The target is cysteine dioxygenase type I from Rhodanobacteraceae.

Target sequence: MANHRQSLKALRHIALAHCRGEHPDLATLARELGSAVRCHPDGLDALAARVRTTHGPRIRPLRTGTAQLQLWLIAWPVNHTSVLHDHGARWGLEIPLHGALEIEAWRRQADGGEPLAHGRHWLGPGDALWFDADQSRLHRCRNLSGREAALSLHVFGEAPGAGLPYAPSPSTRQRMPPSRSAIAGPLPG

Starting minibinder sequence: MSELLRKAKQLLAILQEKAAAGGDPDYRELADSLEEAIDAIEADPESESHYSRGQEVLDEADFLFAEFFDAVDELHELIDEALRRINQ

Every structure here, and every gain, loss or tie, is computed rather than measured.

Q: Is it harmful or helpful to give the binder asparagine in place of both Asp59 and His76?

A: Harmful, the prediction says. Asp59 forms a salt bridge with target Arg63 and rests against target Pro61, while His76 only grazes the target. The mutant cannot be placed reliably, perhaps because Asp59's charge is gone. The starting design remains the template, the best design so far.

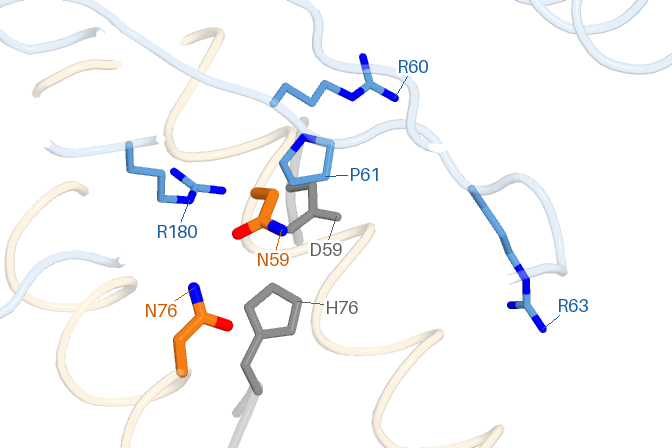
Asparagine at binder positions 59 and 76 near target Arg60, Pro61, Arg63 and Arg180, with old side chains gray, new ones orange and target residues blue. Dashes in these pictures mark polar contacts in a single prediction; the text follows the consensus of the predictions, so the two can differ.

Q: Which is predicted to bind more tightly, the template or a mutant with aspartate in place of Glu56?

A: Neither; they look equivalent. The shorter acid keeps the salt bridge to target Arg12, so either length seems to serve. The template stays.

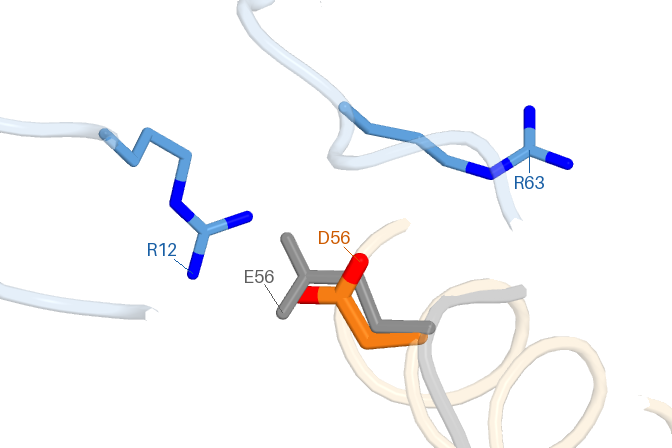
Aspartate in place of binder Glu56, with target Arg12 and Arg63.

Q: Is binding lost with leucine in place of Pro25 and serine in place of Gln55?

A: Yes, predicted binding declines. In the template, Pro25 lies against target Met1 and Gln55 against target Arg63. Either contact may suffer, but the mutant has no dependable bound structure to show which.

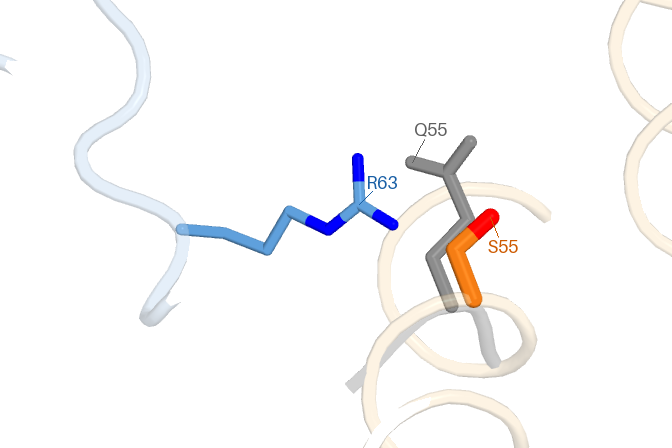
Serine in place of binder Gln55, with target Arg63.

Q: Is binding diminished with arginine in place of Glu29 and aspartate in place of Glu60?

A: Yes, greatly, in the prediction, and the binder's placement is uncertain. Glu29 touches target Met1, while Glu60 hydrogen-bonds to target His4 and pairs with target Arg5. Adding a positive charge near this basic patch may hurt, though the two mutations cannot be separated.

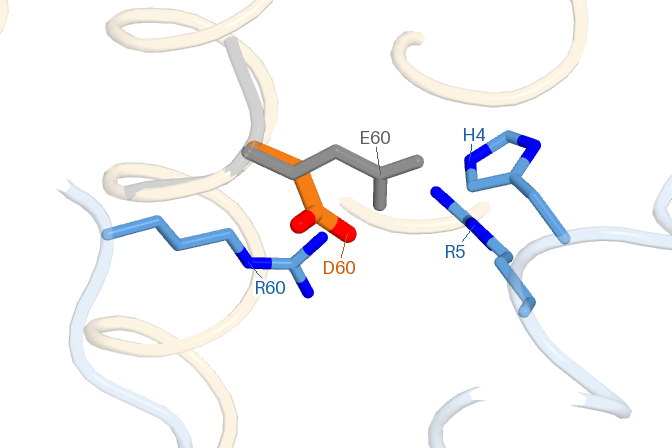
Aspartate in place of binder Glu60, overlaid on the template's pose, with target His4, Arg5 and Arg60.

Q: Is a mutant with histidine in place of Glu60 worse at binding than the template?

A: Yes, it is predicted to be far worse, with no convincing docked arrangement. Histidine is mostly uncharged and is unlikely to replace the salt bridge to target Arg5, which suggests that this position needs an acid.

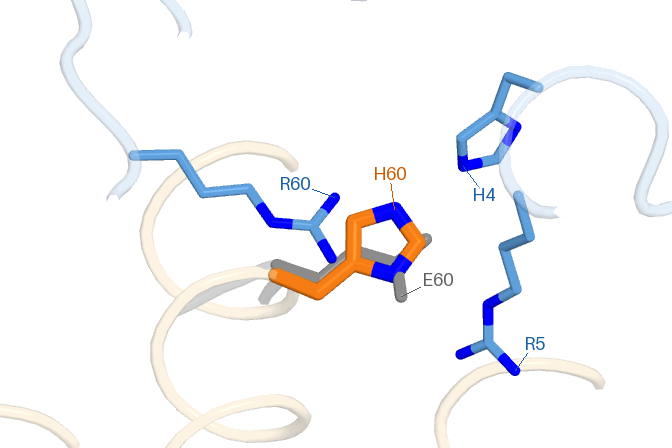
Histidine in place of binder Glu60, overlaid on the template's pose, with target His4, Arg5 and Arg60.

Q: Is glutamate in place of Gln55, with aspartate in place of Glu60, harmful or helpful?

A: Harmful, by the computed estimate. Gln55 meets target Arg63 and Glu60 meets target Arg5 and Arg60, so acids look reasonable at both sites. The mutant's position is unresolved, and the contacts do not explain the decline.

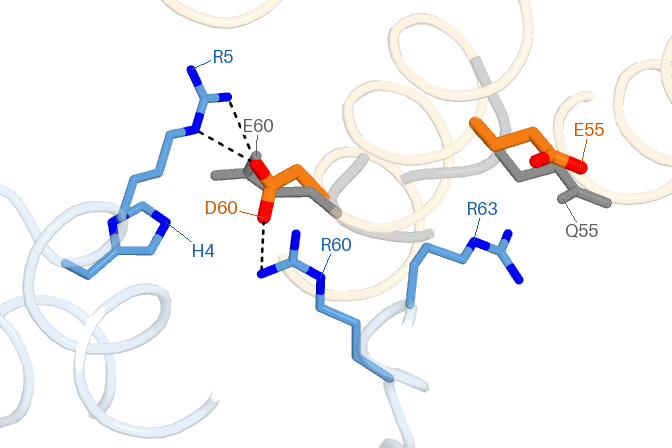
Glutamate at binder position 55 and aspartate at 60, with target His4, Arg5, Arg60 and Arg63.

Q: Which binds more tightly, the template or a mutant with aspartate in place of both Glu56 and Glu60 and glutamine in place of Phe69?

A: The mutant, by a wide predicted margin. Asp56 keeps target Arg12, Asp60 keeps target His4 and Arg5, and both gain salt bridges to target Arg60. Gln69 gives up the phenylalanine's contact with target Pro178. The shorter acids may fit these arginines better together, since earlier mutants carrying just one did not improve, but Gln69 could also contribute. This becomes the template.

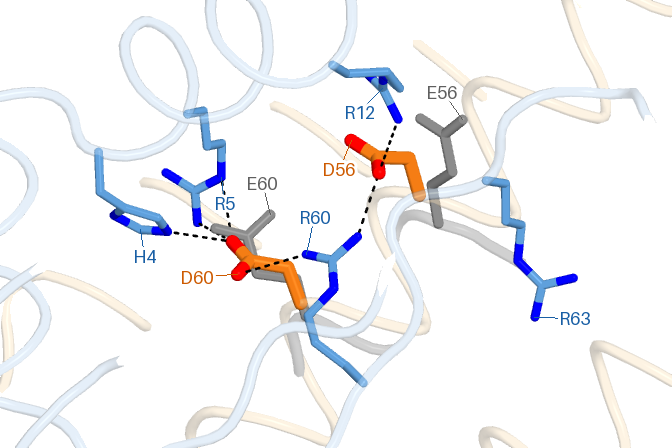
Aspartate at binder positions 56 and 60, with target His4, Arg5, Arg12, Arg60 and Arg63.

Q: Is binding lost with glutamine in place of Glu29, lysine in place of Asp56 and aspartate in place of His76?

A: Yes, predicted binding falls steeply, and no reliable complex emerges. In this template, Glu29 pairs with target Arg5, Asp56 pairs with target Arg12 and Arg60, and His76 hydrogen-bonds to target Arg63. Lysine facing arginines is a likely liability, though all three mutations may matter.

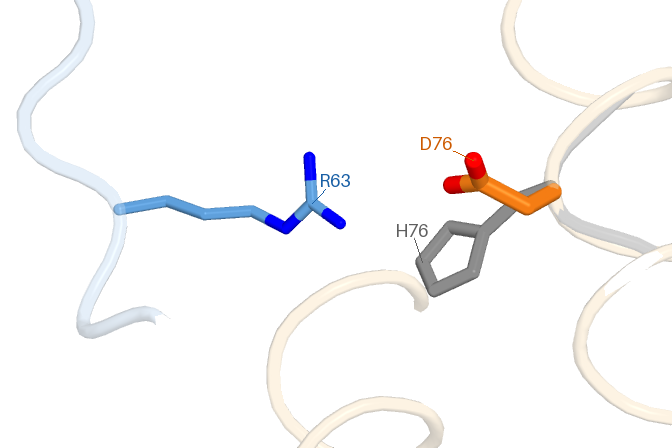
Aspartate in place of binder His76, overlaid on the template's pose, with target Arg63.

Q: Is binding diminished with tyrosine in place of Leu30?

A: Yes, sharply, according to the prediction. Leu30 only brushes target Arg5, and the mutant cannot be placed with confidence, so contacts explain little. The larger ring may disturb the packing of the binder's own helices.

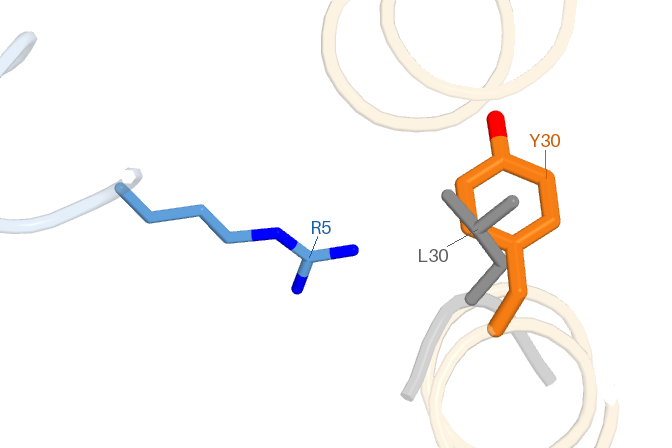
Tyrosine in place of binder Leu30, with target Arg5.

Q: Is a mutant with tryptophan in place of Phe65 and leucine in place of His76 worse at binding than the template?

A: Yes, it is computed to be far worse, with an uncertain binding mode. Phe65, in a binder loop, leans on target Arg52, where tryptophan may be too bulky. Leucine also cannot make His76's hydrogen bond to target Arg63.

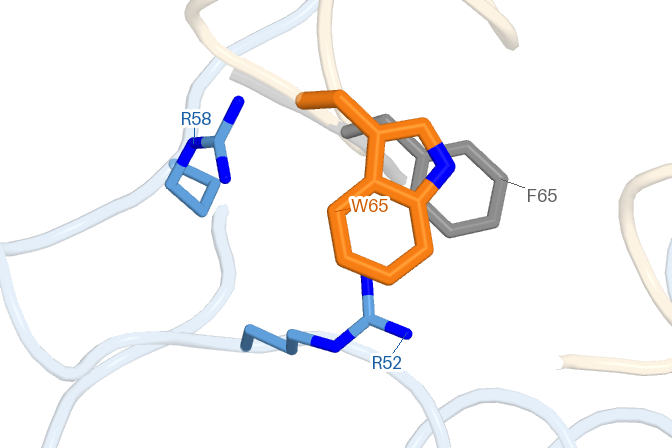
Tryptophan in place of binder Phe65, overlaid on the template's pose, with target Arg52 and Arg58.

Q: Is alanine in place of Asp62, with tyrosine in place of Ala66, harmful or helpful?

A: Very helpful, the prediction suggests. Ala62 keeps a backbone hydrogen bond to target Arg58, and Tyr66, like the alanine before it, only skims that residue. The gains appear elsewhere: binder Glu29 meets target Ala2, binder Ser33 hydrogen-bonds to target Arg5, and binder Asp59 pairs with target Arg60. The binder may sit more snugly, though neither mutation can take sole credit. Both enter the template.

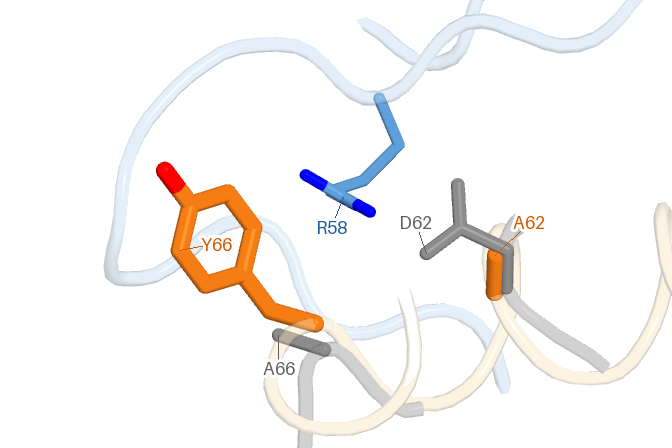
Alanine at binder position 62 and tyrosine at 66, with target Arg58.

Q: Which binds more tightly, the template or a mutant with leucine in place of Ala8 and glutamate in place of both Gln55 and Ala62?

A: The template is predicted to, by far. Binder Ala8 has no lasting target contact, Gln55 touches target Arg63, and Ala62 has its backbone bond to target Arg58. Without a trustworthy mutant complex the cause is unclear, but adding acids near arginines evidently guarantees nothing.

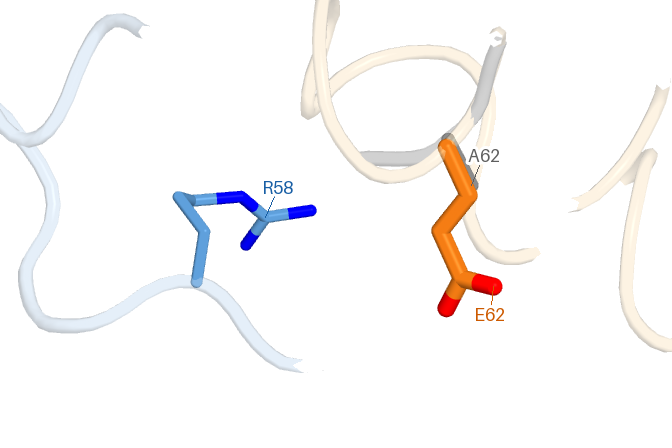
Glutamate in place of binder Ala62, overlaid on the template's pose, with target Arg58.

Q: Is binding lost with aspartate in place of Arg53?

A: No, predicted binding is gained. Binder Arg53 has no steady partner on the target, whereas Asp53 forms a salt bridge with target Lys9. Reversing the charge probably turns an unfavorable neighbor into an attractive one. Binder Phe63 also gains a backbone hydrogen bond to target Arg58, while Asp56 lets go of target Arg60. Asp53 joins the template.

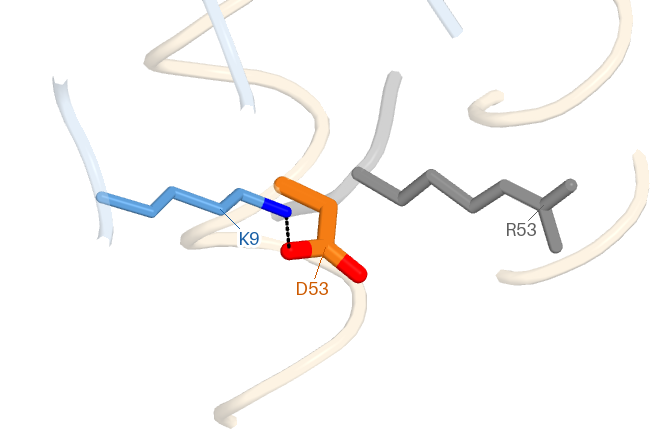
Aspartate in place of binder Arg53, with target Lys9.

Q: Is binding diminished with glutamate in place of Gln55, leucine in place of Phe63 and methionine in place of Tyr66?

A: Yes, modelled binding is much diminished. Phe63 fills a largely hydrophobic pocket formed by target Leu47, Val51, Arg58, Ile59, Arg60, Leu73, Ala75 and Leu151, and leucine reaches only part of it. Met66 loses the hydrogen bond that Tyr66 makes to target His55 in this template. Glu55 gains a salt bridge to target Arg63, but the binder shifts and its Asp59 loses that partner. An underfilled pocket is a plausible contributor.

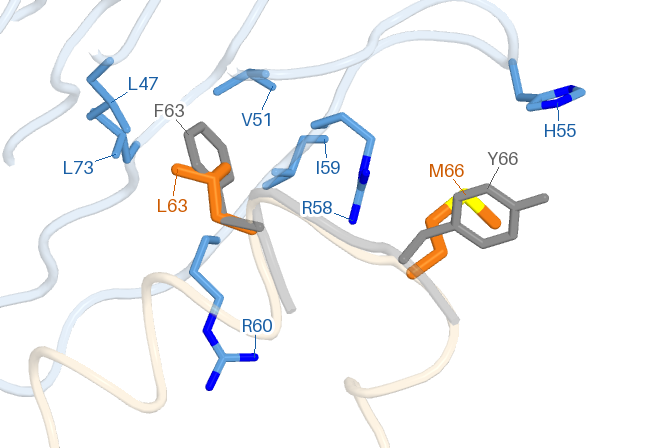
Leucine at binder position 63 and methionine at 66, with target Leu47, Val51, His55, Arg58 and Leu73.

Q: Is a mutant with arginine in place of Glu17, aspartate in place of Glu29 and tryptophan in place of Phe65 worse at binding than the template?

A: Yes, it is expected to be worse. Binder position 17 stays off the interface and Asp29 still pairs with target Arg5, but Trp65 loses the contact with target Arg52. That loss may contribute, as may the broken bridge from binder Asp53 to target Lys9.

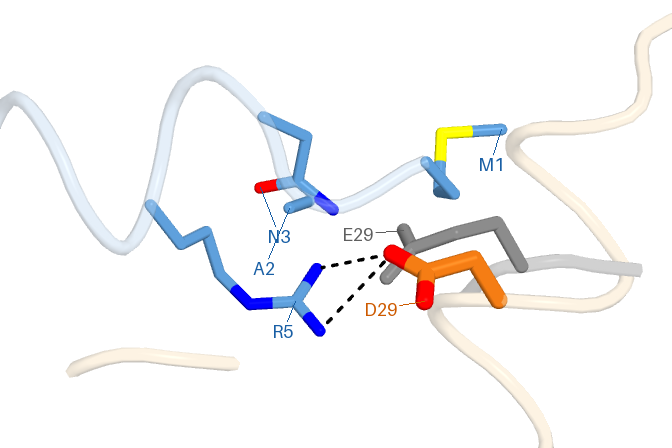
Aspartate in place of binder Glu29, with target Met1, Ala2, Asn3 and Arg5.

Q: Is serine in place of Glu17, with glycine in place of Asp60, harmful or helpful?

A: Very harmful, by prediction. Neither residue at binder position 17 engages the target, so glycine is the likelier cause. It removes Asp60's bonds to target His4, Arg5 and Arg60 and may loosen the helix. Binder Glu29 and Ser33 also release target Arg5, and Asp53 releases target Lys9.

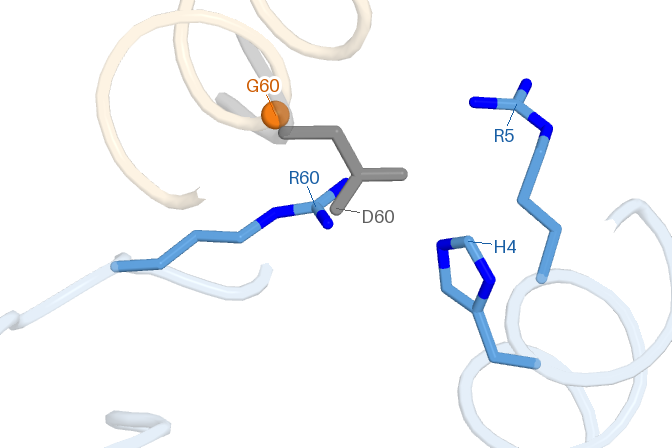
Glycine in place of binder Asp60, with target His4, Arg5 and Arg60.

Q: Which binds more tightly, the template or a mutant with glutamine in place of Phe63 and methionine in place of Glu74?

A: The template, by a large computed margin. Gln63 hydrogen-bonds to target Arg60 but abandons the pocket packing, and the binder moves. Binder position 74 has no steady target contact either way, so the loss probably comes from offering a polar side chain to a greasy pocket.

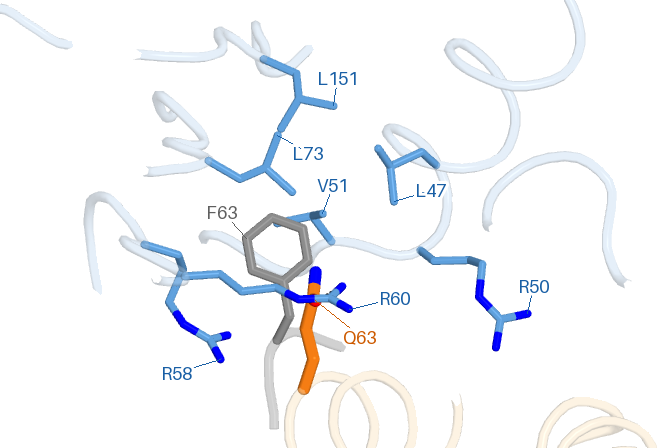
Glutamine in place of binder Phe63, with target Leu47, Val51, Arg60, Leu73 and Leu151.

Q: Is binding lost with alanine in place of both Gly54 and Tyr66 and asparagine in place of His76?

A: No, predicted binding is about preserved. Ala54 stays clear of the target, Ala66 loses target His55, and Asn76 touches target Arg63 without the hydrogen bond. Those bonds seem dispensable here, though a restored bridge from binder Asp56 to target Arg60 may compensate. The template is unchanged.

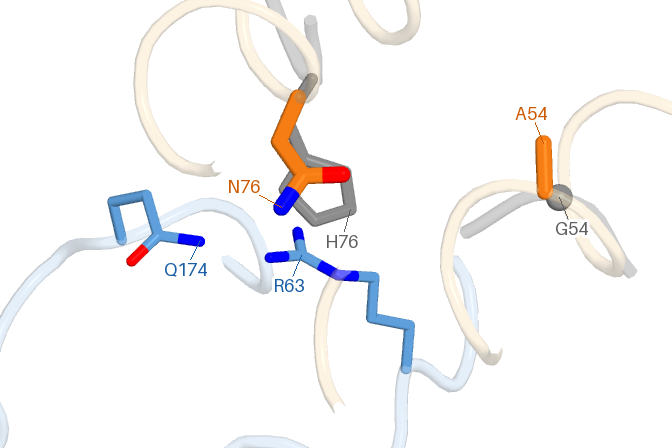
Alanine at binder position 54 and asparagine at 76, with target Arg63 and Gln174.

The best design overall carries Asp53, Asp56, Asp60, Ala62, Tyr66 and Gln69. It is predicted to bind far better than the start, with a confidently modelled interface.

Final sequence: MSELLRKAKQLLAILQEKAAAGGDPDYRELADSLEEAIDAIEADPESESHYSDGQDVLDDAAFLFYEFQDAVDELHELIDEALRRINQ

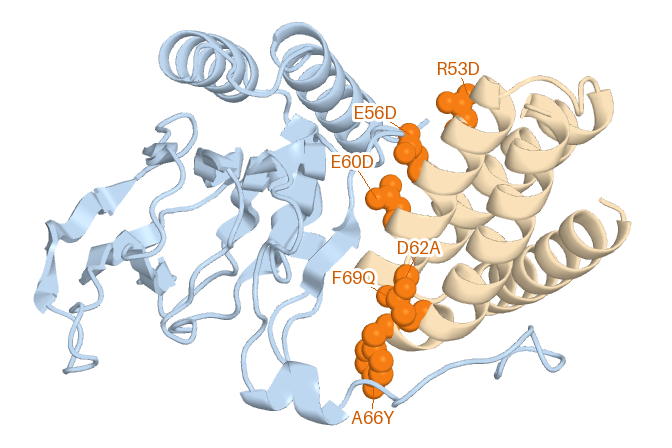
The final complex, with the target pale blue, the binder pale orange and side chains that differ from the start as orange spheres.

The predictions favor a binder whose third helix sets an aromatic anchor beside a row of acids. Phe63 fills the hydrophobic pocket, while Asp53 pairs with target Lys9, Asp56 with target Arg12, Asp59 with target Arg63, and Asp60 with target Arg5 and Arg60. From the binder's second helix, Asp26 reaches target Arg50, and Glu29 and Ser33 hold target Arg5. Binder Leu64 and Phe65 add packing against target residues 50 to 52. Alanine at binder position 62 is favored in combination with Tyr66, although Tyr66 and His76 appear replaceable.

The predictions disfavor removing the acid at binder position 60 or putting tyrosine at 30. Mutants with a smaller or polar residue at 63, lysine at 56, asparagine at 59, tryptophan at 65, or glutamate at 55 or 62 also fare worse, though always alongside other mutations. Negative charge appears to suit this arginine-rich surface when its position and reach match a particular partner.